Designing a minibinder against a heavy-metal resistance protein

The target was a heavy-metal resistance protein, with this sequence: MKATIFFLYLMCGFCGMAQMDCILGVGGRDNEAIIKVFELTEEQQENLKNWSAEVRVRNDVFKEKAKYLMKQNEESSPEVLIEVSKKYQSYIDSMANNVRLIDKRLLGTFSQAQYDRYLKLCSQLTLRPIYINRSVDEN

The starting binder had this sequence: DEEKEEEAEETREKIKKLFRLFRRFMKALDEEEAAIRKMMEGADEDEAKELAEELFILQQVRAVVTPAFFPKLQALLDELSRVSQ

Computed backbone of the complex, before any changes:
Amino acid sequence: MKATIFFLYLMCGFCGMAQMDCILGVGGRDNEAIIKVFELTEEQQENLKNWSAEVRVRNDVFKEKAKYLMKQNEESSPEVLIEVSKKYQSYIDSMANNVRLIDKRLLGTFSQAQYDRYLKLCSQLTLRPIYINRSVDEN
Amino acid sequence: DEEKEEEAEETREKIKKLFRLFRRFMKALDEEEAAIRKMMEGADEDEAKELAEELFILQQVRAVVTPAFFPKLQALLDELSRVSQ
Repeated sequence: MKATIFFLYLMCGFCGMAQMDCILGVGGRDNEAIIKVFELTEEQQENLKNWSAEVRVRNDVFKEKAKYLMKQNEESSPEVLIEVSKKYQSYIDSMANNVRLIDKRLLGTFSQAQYDRYLKLCSQLTLRPIYINRSVDEN
Repeated sequence: DEEKEEEAEETREKIKKLFRLFRRFMKALDEEEAAIRKMMEGADEDEAKELAEELFILQQVRAVVTPAFFPKLQALLDELSRVSQ
């Protein structure tokens, strides 16, 4: 069993039984892995490049705000830290929402074979796949 | 009183330890990612695909850890607030 899979098992136990979304992570550290794992076509790779740039512009602002917020509040009072934690969480949620929207775009370009591979990986990890509009599946 | 002050200081230490643990875990993920990427540089096509799948899985781990951290942090911050009053 690969070390990365072992870490995932530990994290699933740590997080309890809540099922998390199965992301692609467009615009993060994952673009190279996305290309290789899903065997993206040249057109899909160009889309990934452009959409990565789009989401990075938006999320770099949130990332810097989150870093600054935590640095400025290392010694703050408990009541301030409660509000800081809520604000930090809102930045993280905003970044995740931006990525999810772009992930859905890329998944929308997937062939059936690519999407089936995505579903298989999500199932192996016990993660909830991102639903995309495939009208054939929705009766 | 002294008991409340000791309890508050203990809770602050737990918060510091939780941040250190989170940072160390994220650093370990970064190191694993770097190792996988280095192995991919020397890999043939089949090996590179397998390593890319491991990298994809590692990024799922990152996505899970952040939500797990904040409820624990929030609980300690609530405890500290209660003890400090």

All structures and binding outcomes described here were predicted by computation, and none was measured.

In round 1, mutating Glu50 to Met and Ser81 to Glu in the binder's second helix was predicted to leave binding about the same. Neither position held a steady contact with the target before or after, which probably explains why the changes in charge mattered little. The starting design remained the running best.

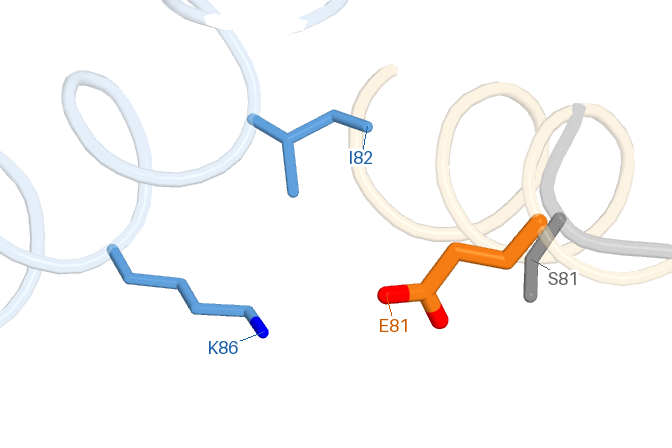
Ser81 to Glu is shown near target Ile82 and Lys86, with the old binder laid onto the new pose, the old side chain gray, the new one orange and target residues blue. Throughout, dashed lines are the polar contacts of just the one model drawn; some don't hold up in repeat predictions, and the text doesn't count them.

In round 2, Glu32 to Val in the binder's first helix did not appreciably alter predicted binding. The glutamate had only grazed target Ala3 and Thr4, whereas valine rested against target Phe7. The new hydrophobic contact brought no clear benefit, and the mutation was not kept.

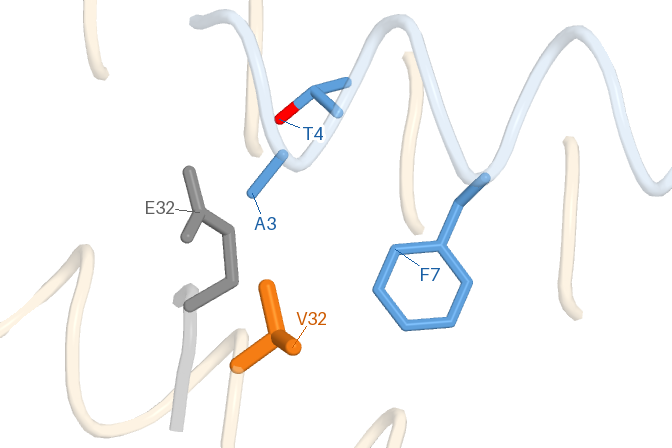
Glu32 to Val is shown with target Ala3, Thr4 and Phe7.

Following Glu50 to Arg in the second helix, the modelled complex of round 3 showed essentially unchanged binding. Neither side chain engaged the target steadily. Binder Val61 and Val65 lost their respective contacts with target Leu8 and Met11, at no apparent cost. The starting design stayed in place.

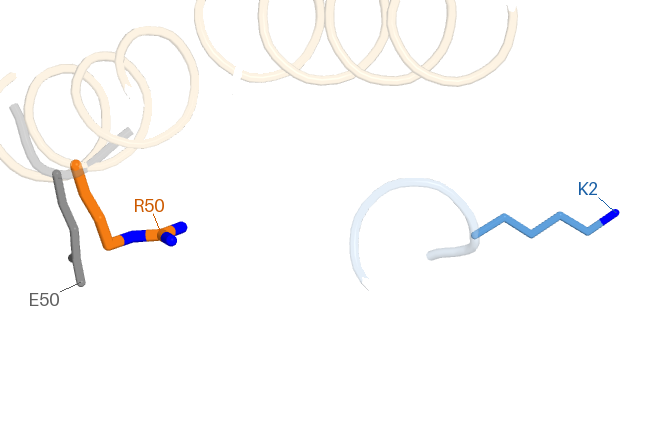
Glu50 to Arg is shown with target Lys2.

In round 4, Leu77 to Val and Ser81 to Thr, near the end of the second helix, were predicted to make a better binder. Leucine had touched target Leu81 and Ile82, while the smaller valine kept only Ile82, and binder position 81 still had no steady partner. Elsewhere, binder Phe19 gained target Ser85, and contacts with target Thr4 and Met11 disappeared. These shifts did not readily explain the gain. Both mutations entered the running best.

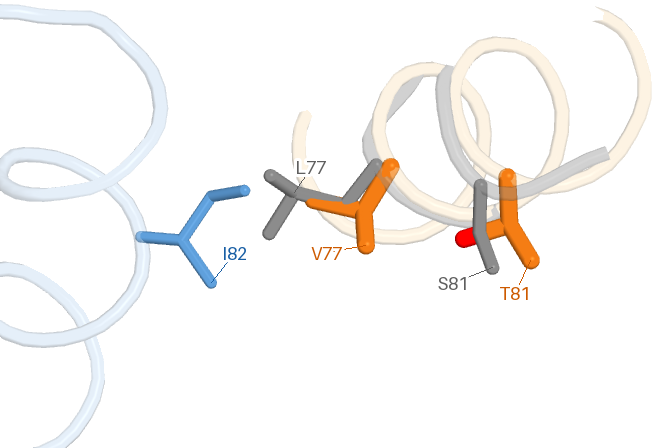
Leu77 to Val and Ser81 to Thr are shown with target Ile82, the old binder laid onto the new pose.

In round 5, incorporating Arg23 to Tyr in the first helix and Gln59 to Tyr in the second reduced predicted affinity. Tyr23 still lay against target Met70 and Glu74 but, being neutral, could not keep arginine's salt bridge to Glu74. Tyr59 touched target Asp30, as glutamine had. The lost charge pair was a plausible cause, though neither mutation was tested alone. Both were dropped.

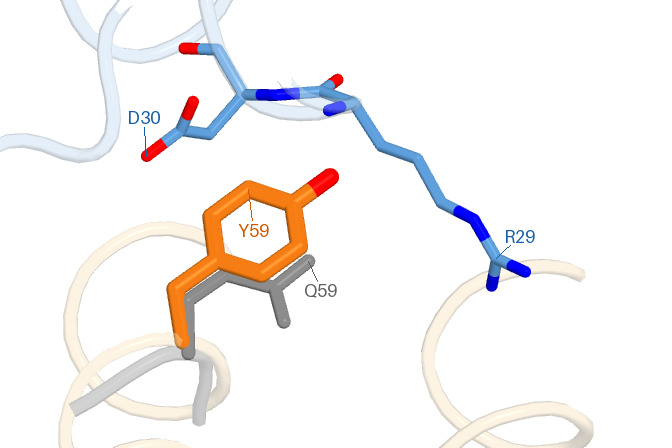
Gln59 to Tyr is shown with target Arg29 and Asp30.

The Ile15 to Lys mutant of round 6 was expected to bind far less avidly than the running best. In the first helix, Ile15 had rested on target Pro78, and with lysine there the binder could not be placed reliably on the target. A charge was probably poorly suited to this nonpolar contact, and isoleucine stayed.

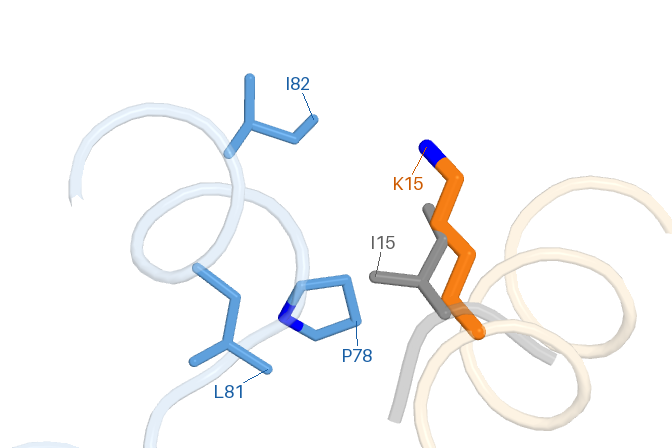
Ile15 to Lys is laid onto the earlier design's pose beside target Pro78, Leu81 and Ile82.

In round 7, introducing Phe19 to Glu, one turn further along the first helix, sharply lowered predicted binding. The ring had lain against target Met70, Leu81 and Ser85, and the mutant gave no dependable bound arrangement. Glutamate probably both removed hydrophobic packing and brought a charge that was costly to take out of water. Phenylalanine was retained.

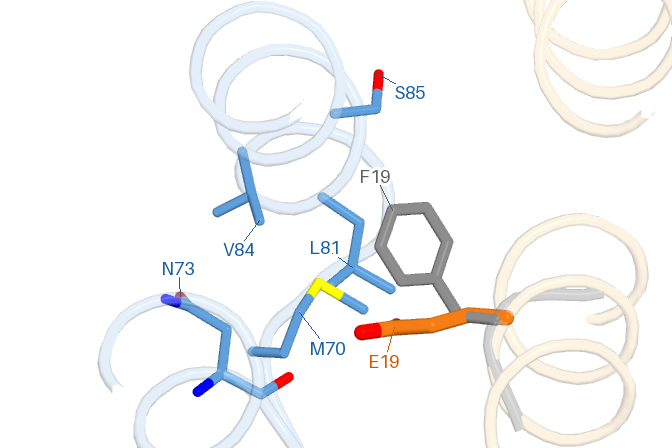
Phe19 to Glu is laid onto the earlier design's pose among target Met70, Asn73, Leu81, Val84 and Ser85.

Swapped into the running best in round 8, Gln60 to Asn in the second helix greatly boosted predicted binding. Both amides formed a hydrogen bond to the backbone of target Ile23 and touched Ile23, Leu125 and Leu127. The differences lay nearby: binder Leu55, Phe56 and Ala63 gained contacts with target Asp30, Cys22 and Ile23, respectively. Binder Arg37 lost its hydrogen bond to the backbone of target Arg29, and binder Gln59 left target Asp30. Shorter by a methylene group, asparagine may have drawn the target loop closer while preserving its own hydrogen bond. It was carried forward.

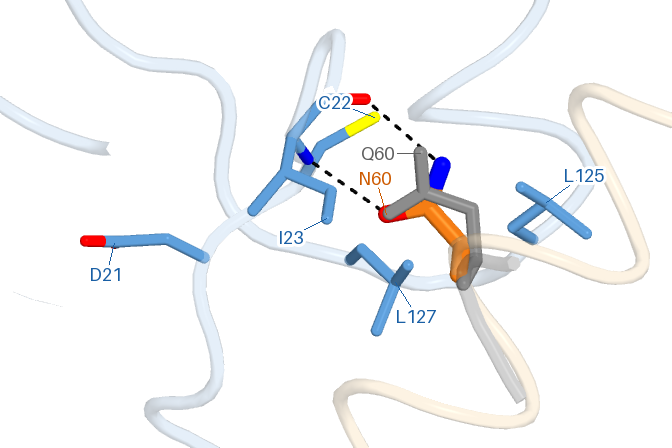
Gln60 to Asn is shown with target Asp21, Cys22, Ile23, Leu125 and Leu127.

Following Phe25 to Ile in the first helix and Ala63 to Ile in the second, the modelled complex of round 9 showed severely impaired binding. Phe25 had reached target Phe7 and Leu10, but isoleucine found no steady partner. Ile63 met target Ile23, as alanine had. Either the missing ring or extra bulk against the target loop could have been responsible, and neither mutation was kept.

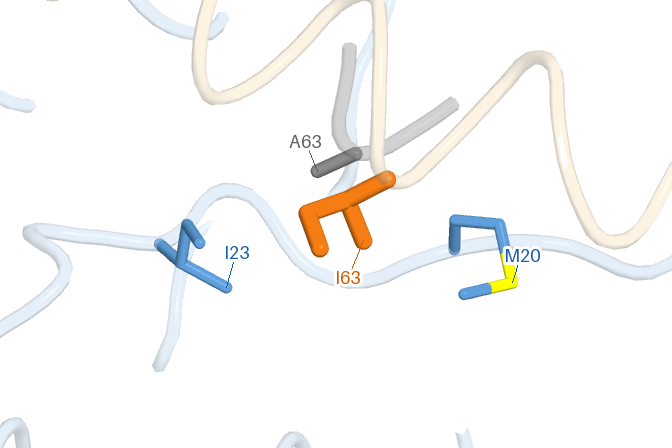
Ala63 to Ile is shown with target Met20 and Ile23.

In round 10, Ala68 to Glu in the second helix was predicted to make a poorer binder than the running best. Alanine had sat against target Phe14, whereas glutamate touched Cys15 instead. This largely nonpolar stretch of the target probably offered little to compensate a carboxylate, and alanine stayed.

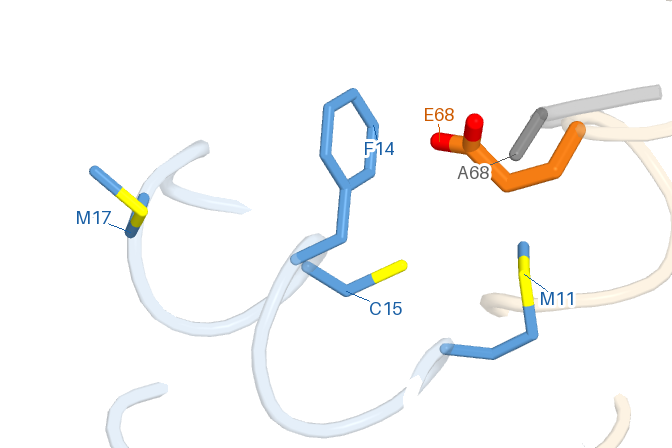
Ala68 to Glu is shown with target Met11, Phe14, Cys15 and Met17.

In round 11, incorporating Leu29 to Ala and Glu32 to Pro in the first helix, with Phe70 to Leu in the second, greatly reduced computed affinity. Binder positions 29 and 32 both lost target Phe7, and the latter also lost Ala3. Phe70 had lain against target Ser85, Tyr88 and Gln89, whereas leucine only brushed Ser85 and Gln89. Proline, which lacks a backbone amide hydrogen, may also have disturbed the helix. These effects could not be separated, and the set was discarded.

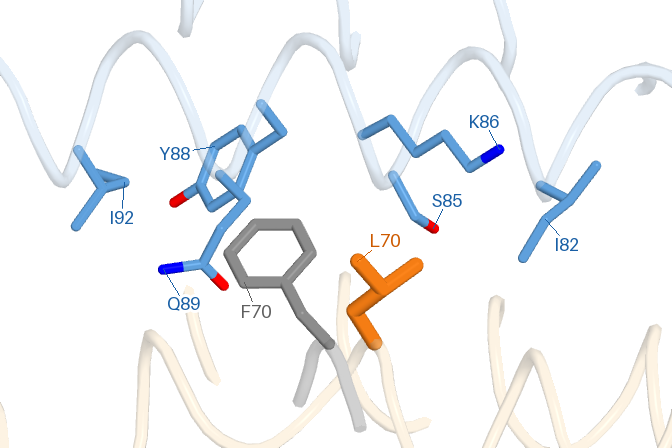
Phe70 to Leu is shown with target Ile82, Ser85, Lys86, Tyr88, Gln89 and Ile92.

The round 12 mutant, with Ile15 to Lys and Arg23 to Lys in the first helix and Leu55 to Phe in the second, was expected to bind far less avidly. Ile15 had touched target Pro78, Arg23 had engaged target Met70 and Glu74, and Leu55 had met target Asp30 and Ala33. The mutant's placement was too uncertain to assign contacts. Lys15 alone had produced the same result, so little could be learned about its companions. None was kept.

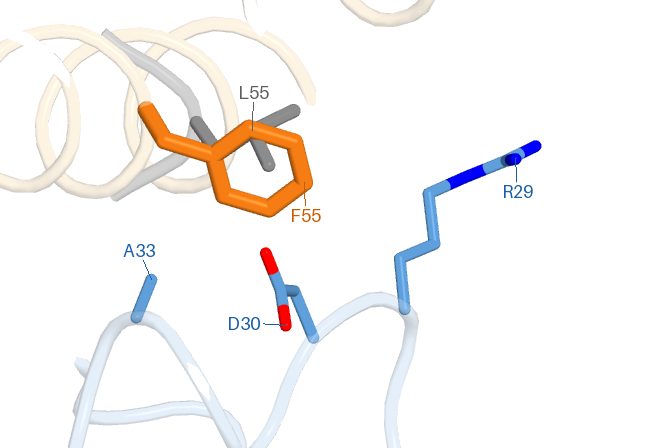
Leu55 to Phe is shown with target Arg29, Asp30 and Ala33.

In round 13, introducing Arg12 to Lys, Phe22 to Tyr and Arg23 to Lys in the first helix lowered predicted binding. Lys12 preserved the contact with target Pro78 and the salt bridge to Glu79. Tyr22 stayed against target Met70 and Tyr88 and added a hydrogen bond to Tyr88. Lys23 still touched target Met70 but lost arginine's hydrogen bond to its backbone and all contact with Glu74, including the salt bridge. This suggested that positive charge could not replace arginine's reach and multiple hydrogen bond donors. The running best was unchanged.

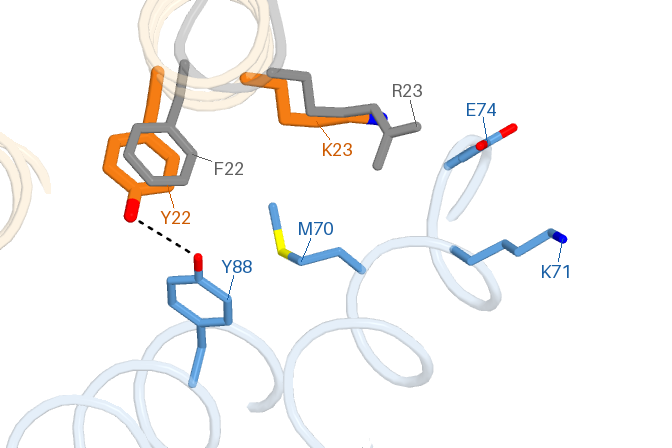
Arg23 to Lys and Phe22 to Tyr are shown with target Met70, Lys71, Glu74 and Tyr88.

Swapped into the running best in round 14, Pro67 to Asn boosted predicted binding. Proline had only skimmed target Met20, while asparagine settled against it, although binder Ala63 lost target Ile23. The fuller contact may have helped, as may removing a proline from within the second helix. Asn67 was carried forward.

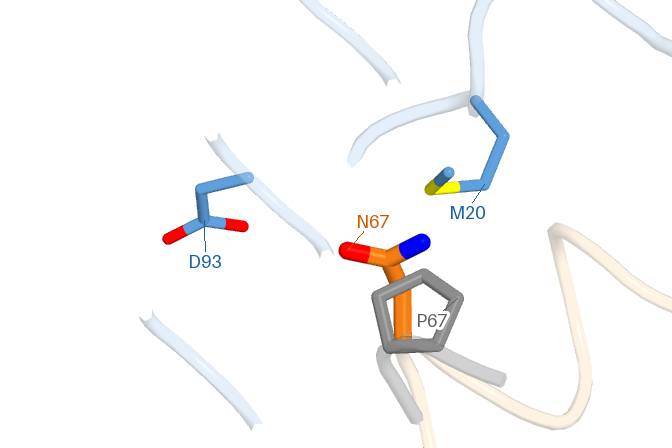
Pro67 to Asn is shown with target Met20 and Asp93.

Following Arg12 to Lys, Lys16 to Leu and Phe22 to Tyr in the first helix, the modelled complex of round 15 showed improved binding. Lys12 again kept target Pro78 and Glu79, and Tyr22 again added a hydrogen bond to target Tyr88. Leu16 replaced a charged side chain against target Pro78 with a nonpolar one. Binder Phe70 gained target Ile92, while binder Phe19 lost target Ser85. The contrast with round 13 could have come from adding Leu16, keeping Arg23 or having Asn67 already present. All three mutations joined the running best.

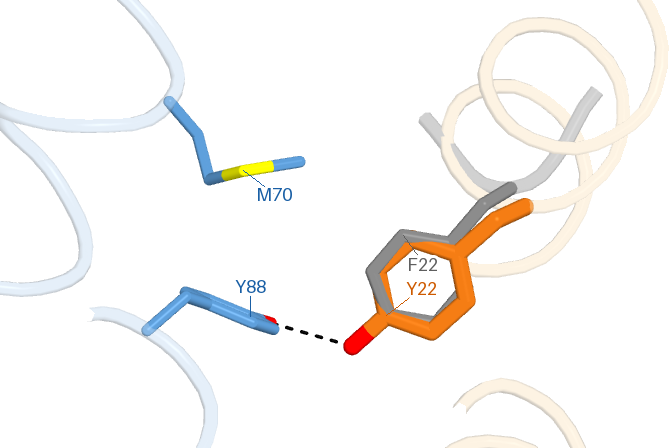
Phe22 to Tyr is shown with target Met70 and Tyr88.

In round 16, incorporating Met40 to Glu in the first helix, with Ala68 to Glu and Gln74 to Thr in the second, greatly reduced predicted affinity. Met40 had rested against target Lys36, which glutamate hardly reached despite its opposite charge. Ala68 and Gln74 had no steady partners in the running best; Glu68 met target Cys15, and Thr74 grazed target Ser85 and Lys86. Glu68 had been unfavorable alone, and losing the methionine packing may have added to the cost. The set was dropped.

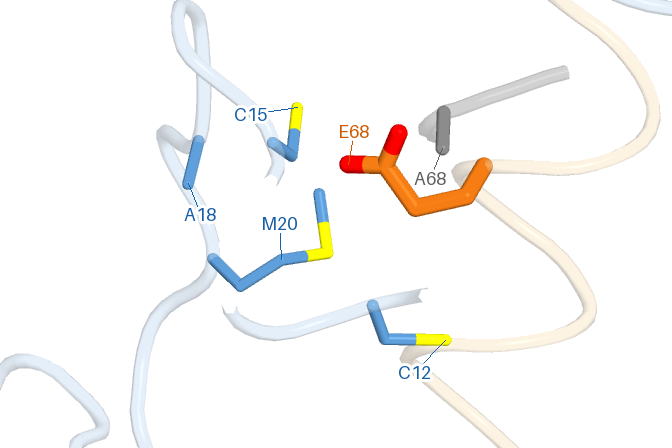
Ala68 to Glu is shown with target Cys12, Cys15, Ala18 and Met20.

The best design overall came from round 15 and was predicted to bind far better than the start, with a confidently modelled interface. It carried Arg12 to Lys, Lys16 to Leu, Phe22 to Tyr, Gln60 to Asn, Pro67 to Asn, Leu77 to Val and Ser81 to Thr.

Its sequence was: DEEKEEEAEETKEKILKLFRLYRRFMKALDEEEAAIRKMMEGADEDEAKELAEELFILQNVRAVVTNAFFPKLQALVDELTRVSQ

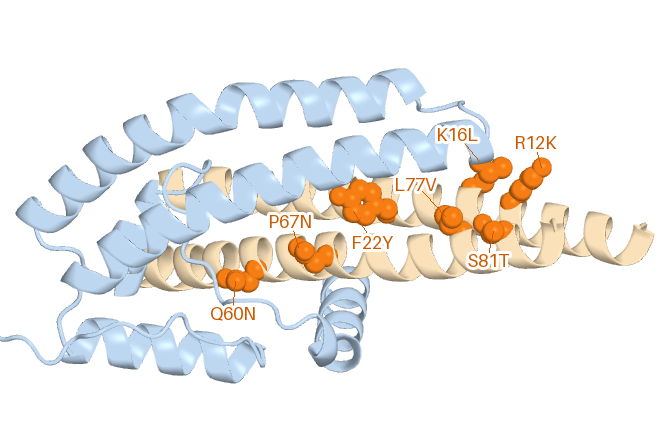
The final complex is shown with the target pale blue, the binder pale orange and the side chains that differ from the start as orange spheres.

On the binder's first helix, the predictions favored nonpolar side chains at positions 15 and 19, facing the target patch of Met70, Pro78, Leu81 and Ile82, and arginine at 23, beside target Met70 and Glu74. Lys12, Leu16 and Tyr22 were favored as a group, supplying a salt bridge to target Glu79, packing against Pro78 and a hydrogen bond to Tyr88.

On the second helix, they most clearly favored a short amide at 60, bonded to the backbone of target Ile23, and also preferred asparagine to proline at 67, against target Met20. Val77 and Thr81 were favored as a pair. Aromatic rings carried much of the remaining modelled interface, with binder Phe56 among target Cys22, Leu24, Phe38 and Leu121, and binder Phe70 against target Tyr88, Gln89 and Ile92.

The predictions argued most directly against lysine at binder position 15 and glutamate at 19 or 68. Replacing binder Arg23, Phe25, Leu29, Met40 or Phe70, enlarging Ala63 or putting proline at 32 was also disfavored, though each was tried only alongside other mutations.